How do you grip a surface where charged side chains, exposed backbone and greasy patches lie side by side? A binder must satisfy the polar groups while fitting closely against the nonpolar ones. That is the problem for this nanobody, whose target is a VapB-type antitoxin from Thermoprotei. Nothing was tested at the bench; all structures and binding effects are model predictions.

The target sequence: MEPIKIKLSTGREVEINDDTVKILNKYVRTQMTLEELAKELGLNGWEEAYDLIKQVPAWIMWYPETIYKRS

The starting nanobody: QVQLVESGGGLVQAGDSLRLSCAASGRDKSRRNMGWFRQALGKEREFVAVIGGIVVESYYTDSVKGRFTISRDNAKNTVYLQMNSLKPEDTAVYYCARARTYDLEYYDEEDYYDYWGQGTQVTVSS

Backbone model:
């Protein structure tokens, strides 16, 4: 997967690499809060996490487990 | 399991530049936060710089701001420390380190990091 970078309204950039995707997928599949998501990604508060997930394409957020398993 | 190997140290004169490299290898391919520390003879190891693996940001100790730049090349699994306008006070063994986490708090503490390199000597003469 080639990394893209998403710029938050705060000016901070987030690289969408394999580790980012794993954490985002954990968020959508568990009871992880936005505050917990922010902490796991190194973001400042739930507001940055919310800003990030609004910009991440759905196919990344729901990156199928089948892609991991096929590799 | 990650192995970190620093290179690029040497003897230079005040005002010179050097670039240190930290090559990472091993089974653990995660893009963790990465840092540089240094230890001068007879002193405790001190934080120099950190770069984020997910959040693309860098932080520096005050004494090196504007002179040192941390960067990374993910394709090569390598982190760099570009050191410009070197001073005799920069003389130390420089260590790279890999963080336990992606959290960008407490990065100036040694126990924030789970893997360390063997170090590379930088000597700056007046």
């Amino acid at each position: 997967m080639e990394p893209i970078k998403i710029k938050l309204s705060t000016g901070r950039e987030v690289e969408i690499n394999d580790d980012t995707v794993k954490i985002l997928n954990k968020y959508v599949r568990t009871q992880m809060t936005l505050e917990e998501l922010a902490k796991e990604l190194g973001l400042n508060g739930w507001e940055e996490a919310y800003d990030l997930i609004k910009q991440v394409p759905a196919w990344i957020m729901w990156y199928p487990e089948t892609i991991y398993k096929r590799s | 399991q990650v192995q970190l190997v620093e290179s690029g140290g040497g003897l230079v004169q005040a005002g010179d530049s050097l670039r240190l490299s930290c090559a990472a290898s091993g089974r653990d391919k995660s893009r963790r936060n990465m840092g540089w520390f240094r230890q001068a003879l007879g002193k405790e190891r001190e934080f120099v710089a950190v770069i984020g693996g997910i959040v693309v940001e860098s932080y520096y100790t005050d004494s090196v701001k504007g002179r040192f730049t941390i960067s990374r090349d993910n394709a090569k699994n390598t982190v760099y420390l570009q050191m410009n306008s070197l001073k005799p006070e920069d003389t130390a063994v420089y260590y790279c380190a890999r963080a336990r986490t992606y959290d960008l708090e407490y990065y100036d503490e040694e126990d924030y990091y789970d893997y360390w390199g063997q170090g590379t000597q930088v000597t700056v003469s007046s």

Numbering runs sequentially along each chain, without an antibody scheme.

## Positions 56, 59 and 103

The binder's Val56 touches target Lys5, Glu13 and Glu15, its Tyr59 hydrogen-bonds to target Arg12, and its Asp103 grazes target Lys39 and Gly42. Does p.Val56Ile/p.Tyr59Lys/p.Asp103Glu improve on the start? Yes, predicted binding improves, and all three substitutions carry forward. Ile56 keeps a backbone hydrogen bond to target Glu13, Lys59 has no steady partner, and the longer Glu103 rests against target Lys39. Their individual shares are unresolved.

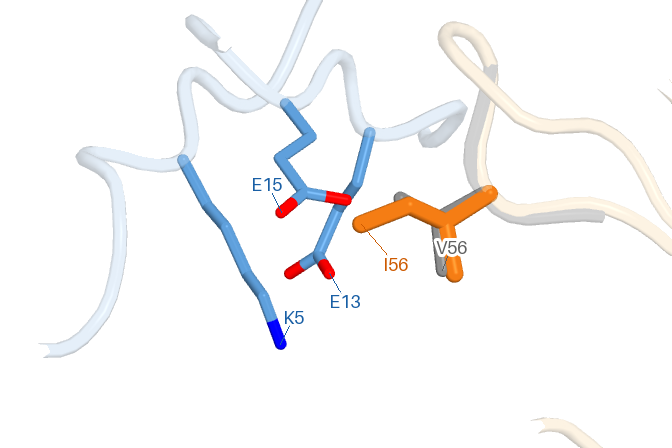
Binder p.Val56Ile near target Lys5, Glu13 and Glu15, with the old side chain gray, the new one orange and target residues blue. Dashes in these pictures mark polar contacts in a single prediction; only those that persist from model to model count as bonds in the text.

## Positions 55, 56 and 104

The binder's Val55 lies against target Gly42 and Leu43, its Ile56 against target Glu13 and Glu15, and its Leu104 brushes target Arg12 and Gly42. What is the verdict on p.Val55Tyr/p.Ile56Arg/p.Leu104Tyr? Unfavorable: predicted binding is far weaker. No reliable pose emerges. Added bulk may crowd the interface, but no single substitution can be blamed.

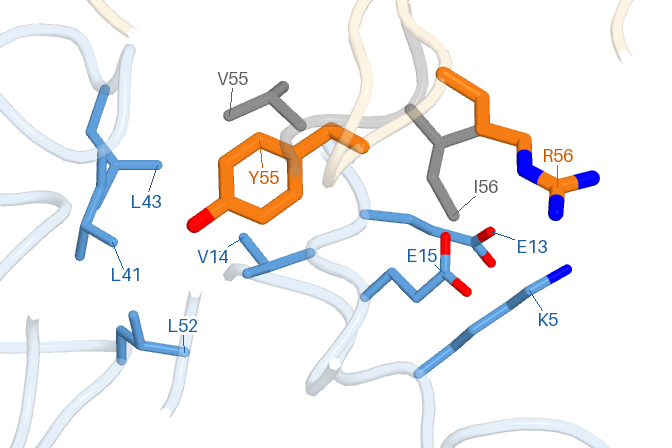
Binder p.Val55Tyr/p.Ile56Arg, overlaid on the earlier pose, near target Glu13, Glu15 and Leu43.

## Tyrosine at 54

In CDR2, the binder's Ile54 nestles against target Asp19, Thr20 and Leu41, and pairs backbone to backbone with target Glu15. What is the consequence of p.Ile54Tyr? Greatly reduced binding is predicted. The complex has no dependable arrangement, perhaps because the ring cannot fit where isoleucine sits.

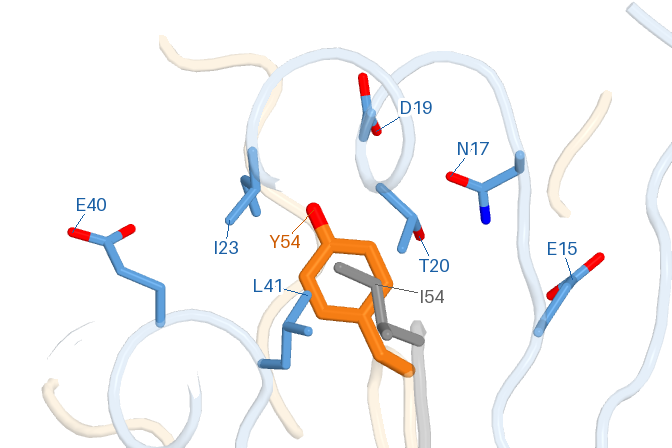
Binder p.Ile54Tyr near target Asp19, Thr20 and Leu41.

## Positions 30, 54 and 55

The binder's Ser30 skims target Asp19, while its Ile54 and Val55 together touch target Leu41, Gly42 and Leu43. Does p.Ser30Asn/p.Ile54Leu/p.Val55Leu cost anything? Yes, much of the predicted binding is lost, and the docking becomes uncertain. Leucine is just as greasy but branches farther from the backbone, so shape may matter, though Asn30 could also contribute.

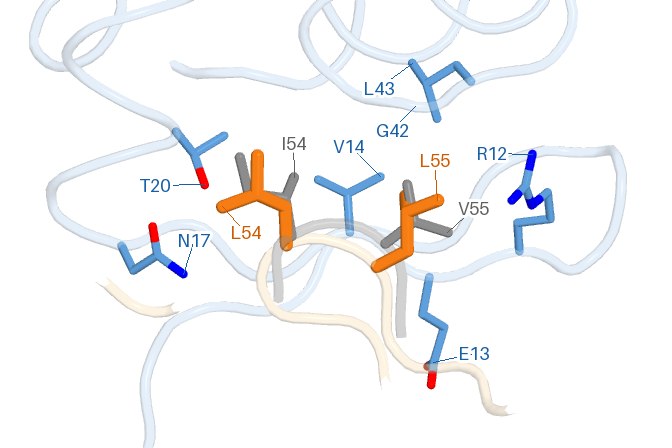
Binder p.Ile54Leu/p.Val55Leu near target Thr20, Gly42 and Leu43.

## Arginine at 53

The binder's Gly53 makes a backbone hydrogen bond to target Asn17. How would you judge p.Gly53Arg? Unfavorably; computed binding goes down. Arg53 keeps that bond and adds a salt bridge to target Asp19, but the binder's Arg31 loses its hold on target Glu15, Asn17 and Asp19. The new side chain seems to displace a better-connected one.

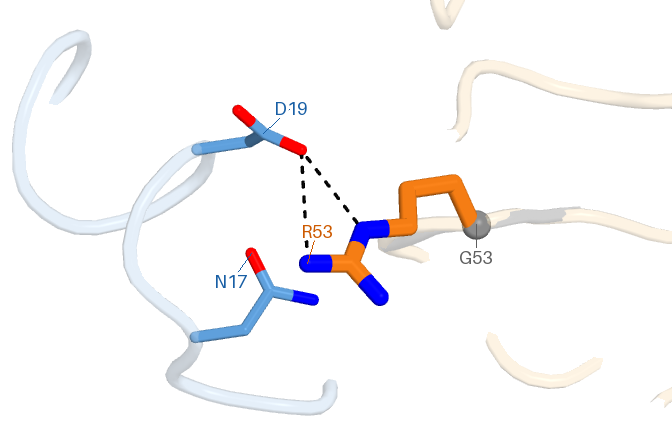
Binder p.Gly53Arg near target Asn17 and Asp19.

## Asparagine at 104

In CDR3, the binder's Leu104 only brushes target Arg12 and Gly42. Is p.Leu104Asn likely to be harmful? No, it is predicted to help, and it joins the best design so far. Asn104 settles against target Gly42 and hydrogen-bonds to target Asn44, suggesting that a small amide suits this loop.

Other contacts shift too. The binder's Tyr102 trades its hydrogen bond to target Asp19 for contact with target Leu41, and its Val55 and Ile56 lose some packing.

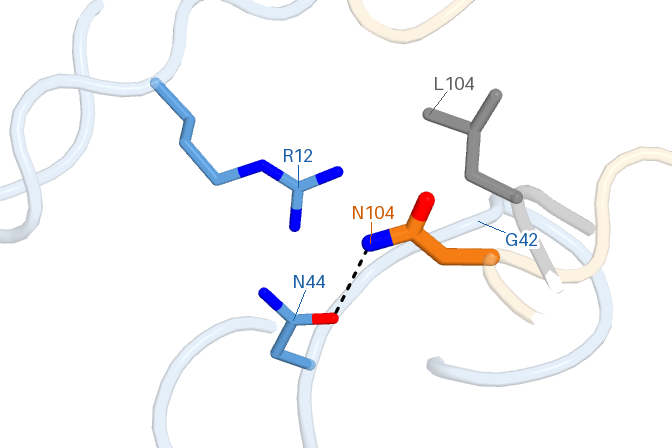
Binder p.Leu104Asn near target Arg12, Gly42 and Asn44.

## Positions 30, 56 and 102

The binder's Ser30 skims target Asp19, its Ile56 touches target Glu15, and its Tyr102 leans on target Ile23 and Leu41. Does p.Ser30Gly/p.Ile56Val/p.Tyr102His beat the best design so far? No, predicted binding declines. Gly30 still grazes target Asp19, Val56 meets target Lys5 and Glu13, and His102 hydrogen-bonds to target Asp19 but leaves the hydrophobic pair. That lost packing is a plausible cause, though not an isolated one.

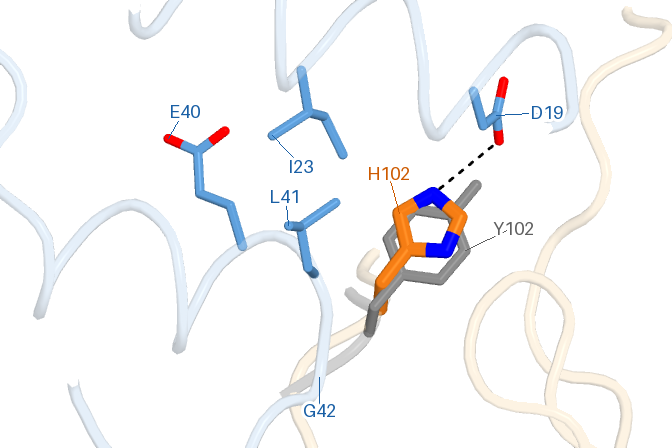
Binder p.Tyr102His near target Asp19, Ile23 and Leu41.

## Aspartate at 54

The binder's Ile54 rests among target Asp19, Thr20 and Leu41. What is the verdict on p.Ile54Asp? Unfavorable: much weaker binding is expected. No convincing pose is found. A carboxylate would probably replace hydrophobic packing poorly, and could repel target Asp19.

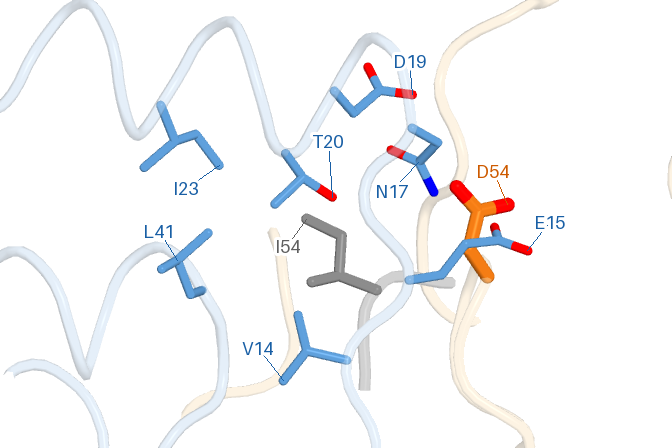
Binder p.Ile54Asp, overlaid on the earlier pose, near target Asp19, Thr20 and Leu41.

## Glycine at 102

The binder's Tyr102 covers target Ile23 and Leu41. What follows from p.Tyr102Gly? Sharply reduced binding, by prediction. Gly102 hardly reaches target Lys39 and Gly42, and the binder's Glu103 loses target Lys39. Removing the ring likely uncovers the hydrophobic patch and may loosen CDR3.

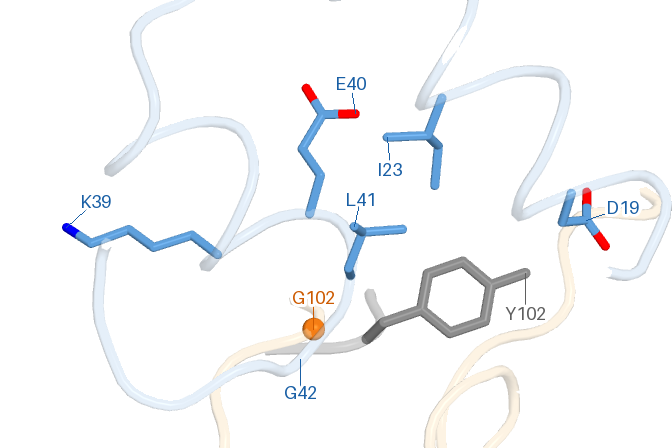
Binder p.Tyr102Gly near target Ile23, Lys39, Leu41 and Gly42.

## Lysine at 53

The binder's Gly53 meets target Asn17 through its backbone. Does p.Gly53Lys carry a cost? Yes, a large loss of predicted binding. The backbone bond survives, but the binder's Arg31 gives up its bonds to target Glu15 and Asp19, and its Tyr102 slips off target Leu41. As with arginine, a long cationic side chain appears to disturb its neighbors.

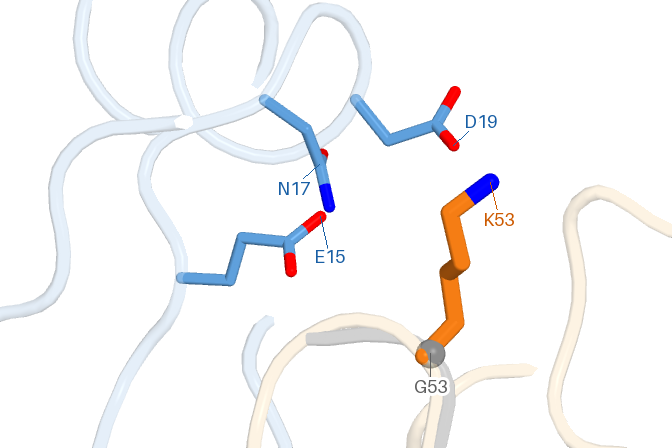
Binder p.Gly53Lys near target Glu15, Asn17 and Asp19.

## Valine at 56

The binder's Ile56 touches target Glu15 and pairs with the backbone of target Glu13. How would you rate p.Ile56Val alone? Neutral; predicted binding is flat, so Ile56 stays. Val56 touches target Lys5 and Glu13 and keeps the backbone bond, which may be what counts here. The earlier gain and loss involving this position therefore probably came from the accompanying substitutions.

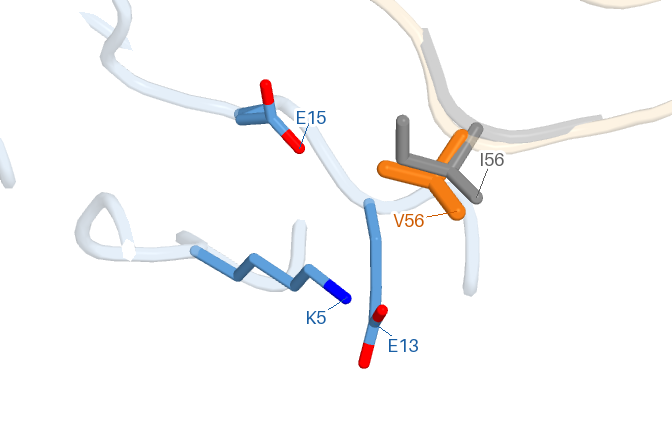
Binder p.Ile56Val near target Lys5, Glu13 and Glu15.

## Leucine at 55

The binder's Val55 now rests against target Arg12. Is p.Val55Leu likely to do harm? Yes, predicted binding weakens. Leu55 reaches target Val14, Gly42 and Leu43, which looks like a good hydrophobic match, so the contacts do not explain the decline.

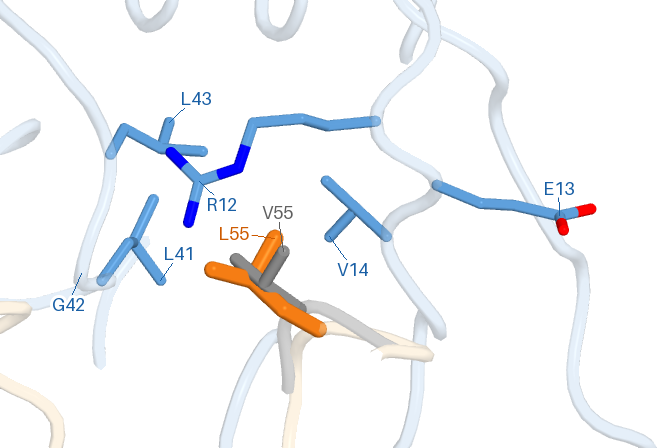
Binder p.Val55Leu near target Arg12, Val14, Gly42 and Leu43.

## Glutamine at 54

The binder's Ile54 sits between target Asp19, Thr20 and Leu41. Does p.Ile54Gln improve on the best design so far? No, predicted binding falls steeply, leaving no trustworthy pose. Since glutamine is uncharged, repulsion cannot be the whole story here; the site seems to need isoleucine's compact, nonpolar shape.

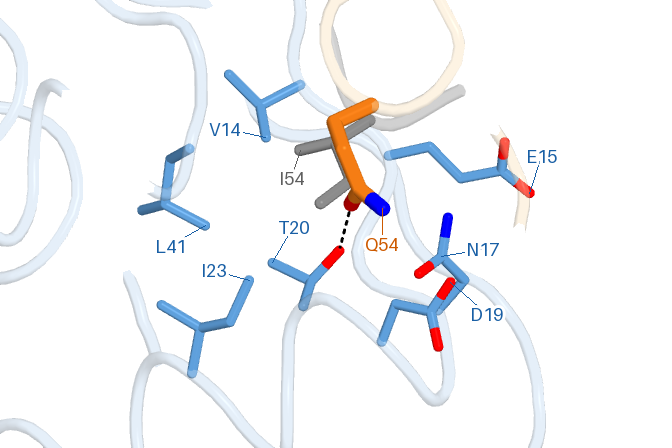
Binder p.Ile54Gln near target Asp19, Thr20 and Leu41.

## Positions 31, 54 and 57

The binder's Arg31 engages target Glu15, Asn17 and Asp19, its Ile54 touches target Thr20 and Leu41, and its Glu57 forms a salt bridge with target Arg12. What is the verdict on p.Arg31Ile/p.Ile54Tyr/p.Glu57Met? Unfavorable: far weaker binding is predicted, with no settled pose. Both charged side chains are gone, but Tyr54 alone had a similar effect, so their importance remains unclear.

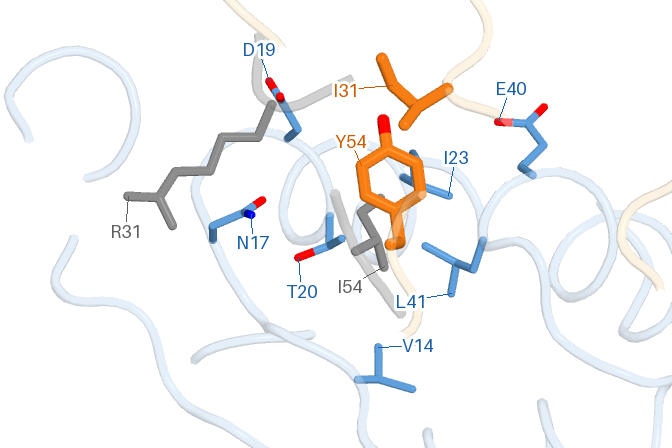
Binder p.Ile54Tyr/p.Arg31Ile near target Asn17, Asp19, Thr20 and Leu41.

## Glutamate at 102

The binder's Tyr102 spans target Ile23 and Leu41. What does p.Tyr102Glu do? It greatly reduces modelled binding. Glu102 still touches target Leu41 but loses Ile23, and brings negative charge to an acidic neighborhood. Every replacement tried here gives up target Ile23, suggesting that the ring's breadth matters.

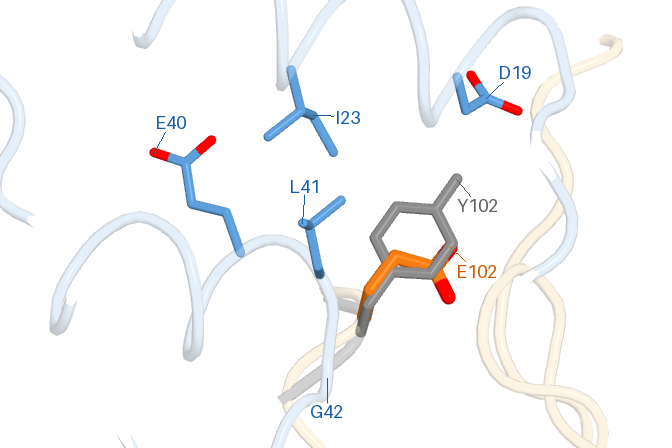
Binder p.Tyr102Glu near target Asp19, Ile23, Glu40 and Leu41.

## Tyrosine at 103

The binder's Glu103 lies against target Lys39. Does p.Glu103Tyr cost anything? No, predicted binding holds about level, and Glu103 is retained. Tyr103 rests on the same lysine, which suggests that this contact needs reach more than charge.

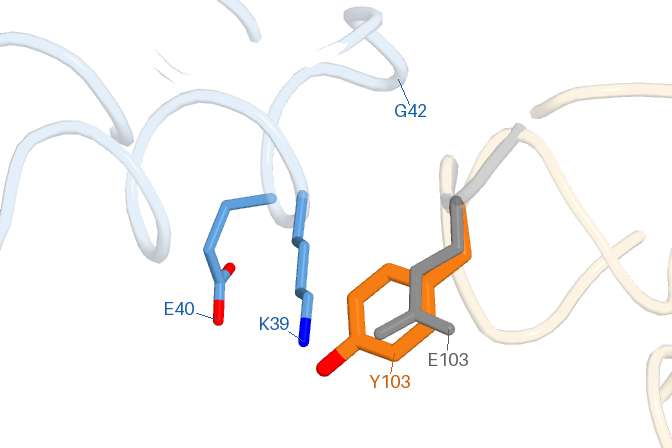
Binder p.Glu103Tyr near target Lys39, Glu40 and Gly42.

## What this target wants

The best design overall carries p.Val56Ile/p.Tyr59Lys/p.Asp103Glu/p.Leu104Asn. It is predicted to bind far better than the start, with a confidently modelled interface.

Its sequence: QVQLVESGGGLVQAGDSLRLSCAASGRDKSRRNMGWFRQALGKEREFVAVIGGIVIESKYTDSVKGRFTISRDNAKNTVYLQMNSLKPEDTAVYYCARARTYENEYYDEEDYYDYWGQGTQVTVSS

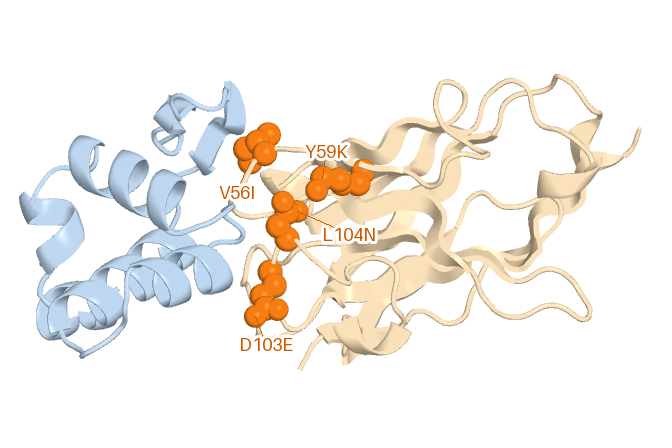
The whole final complex, with the target pale blue, the binder pale orange and side chains that differ from the start as orange spheres.

The predictions favor a CDR2 that pairs its backbone with the target strand at Glu13 and Glu15, with two hydrophobic anchors on the binder: Ile54 against target Thr20 and Leu41, and Tyr102 across target Ile23 and Leu41. They favor glycine at binder position 53, apparently leaving room for Arg31, valine over leucine at 55, and a small polar asparagine at 104 to meet target Asn44.

The binder's Arg31 and Glu57 complement target Glu15 and Arg12, although neither was changed alone. There is latitude at binder position 56, for isoleucine or valine, and at 103, for glutamate or tyrosine.

The predictions argue against aromatic or polar replacements for the binder's Ile54, removing its ring at 102, or placing long cations at 53. An extra salt bridge or hydrophobic contact does not by itself make a better design.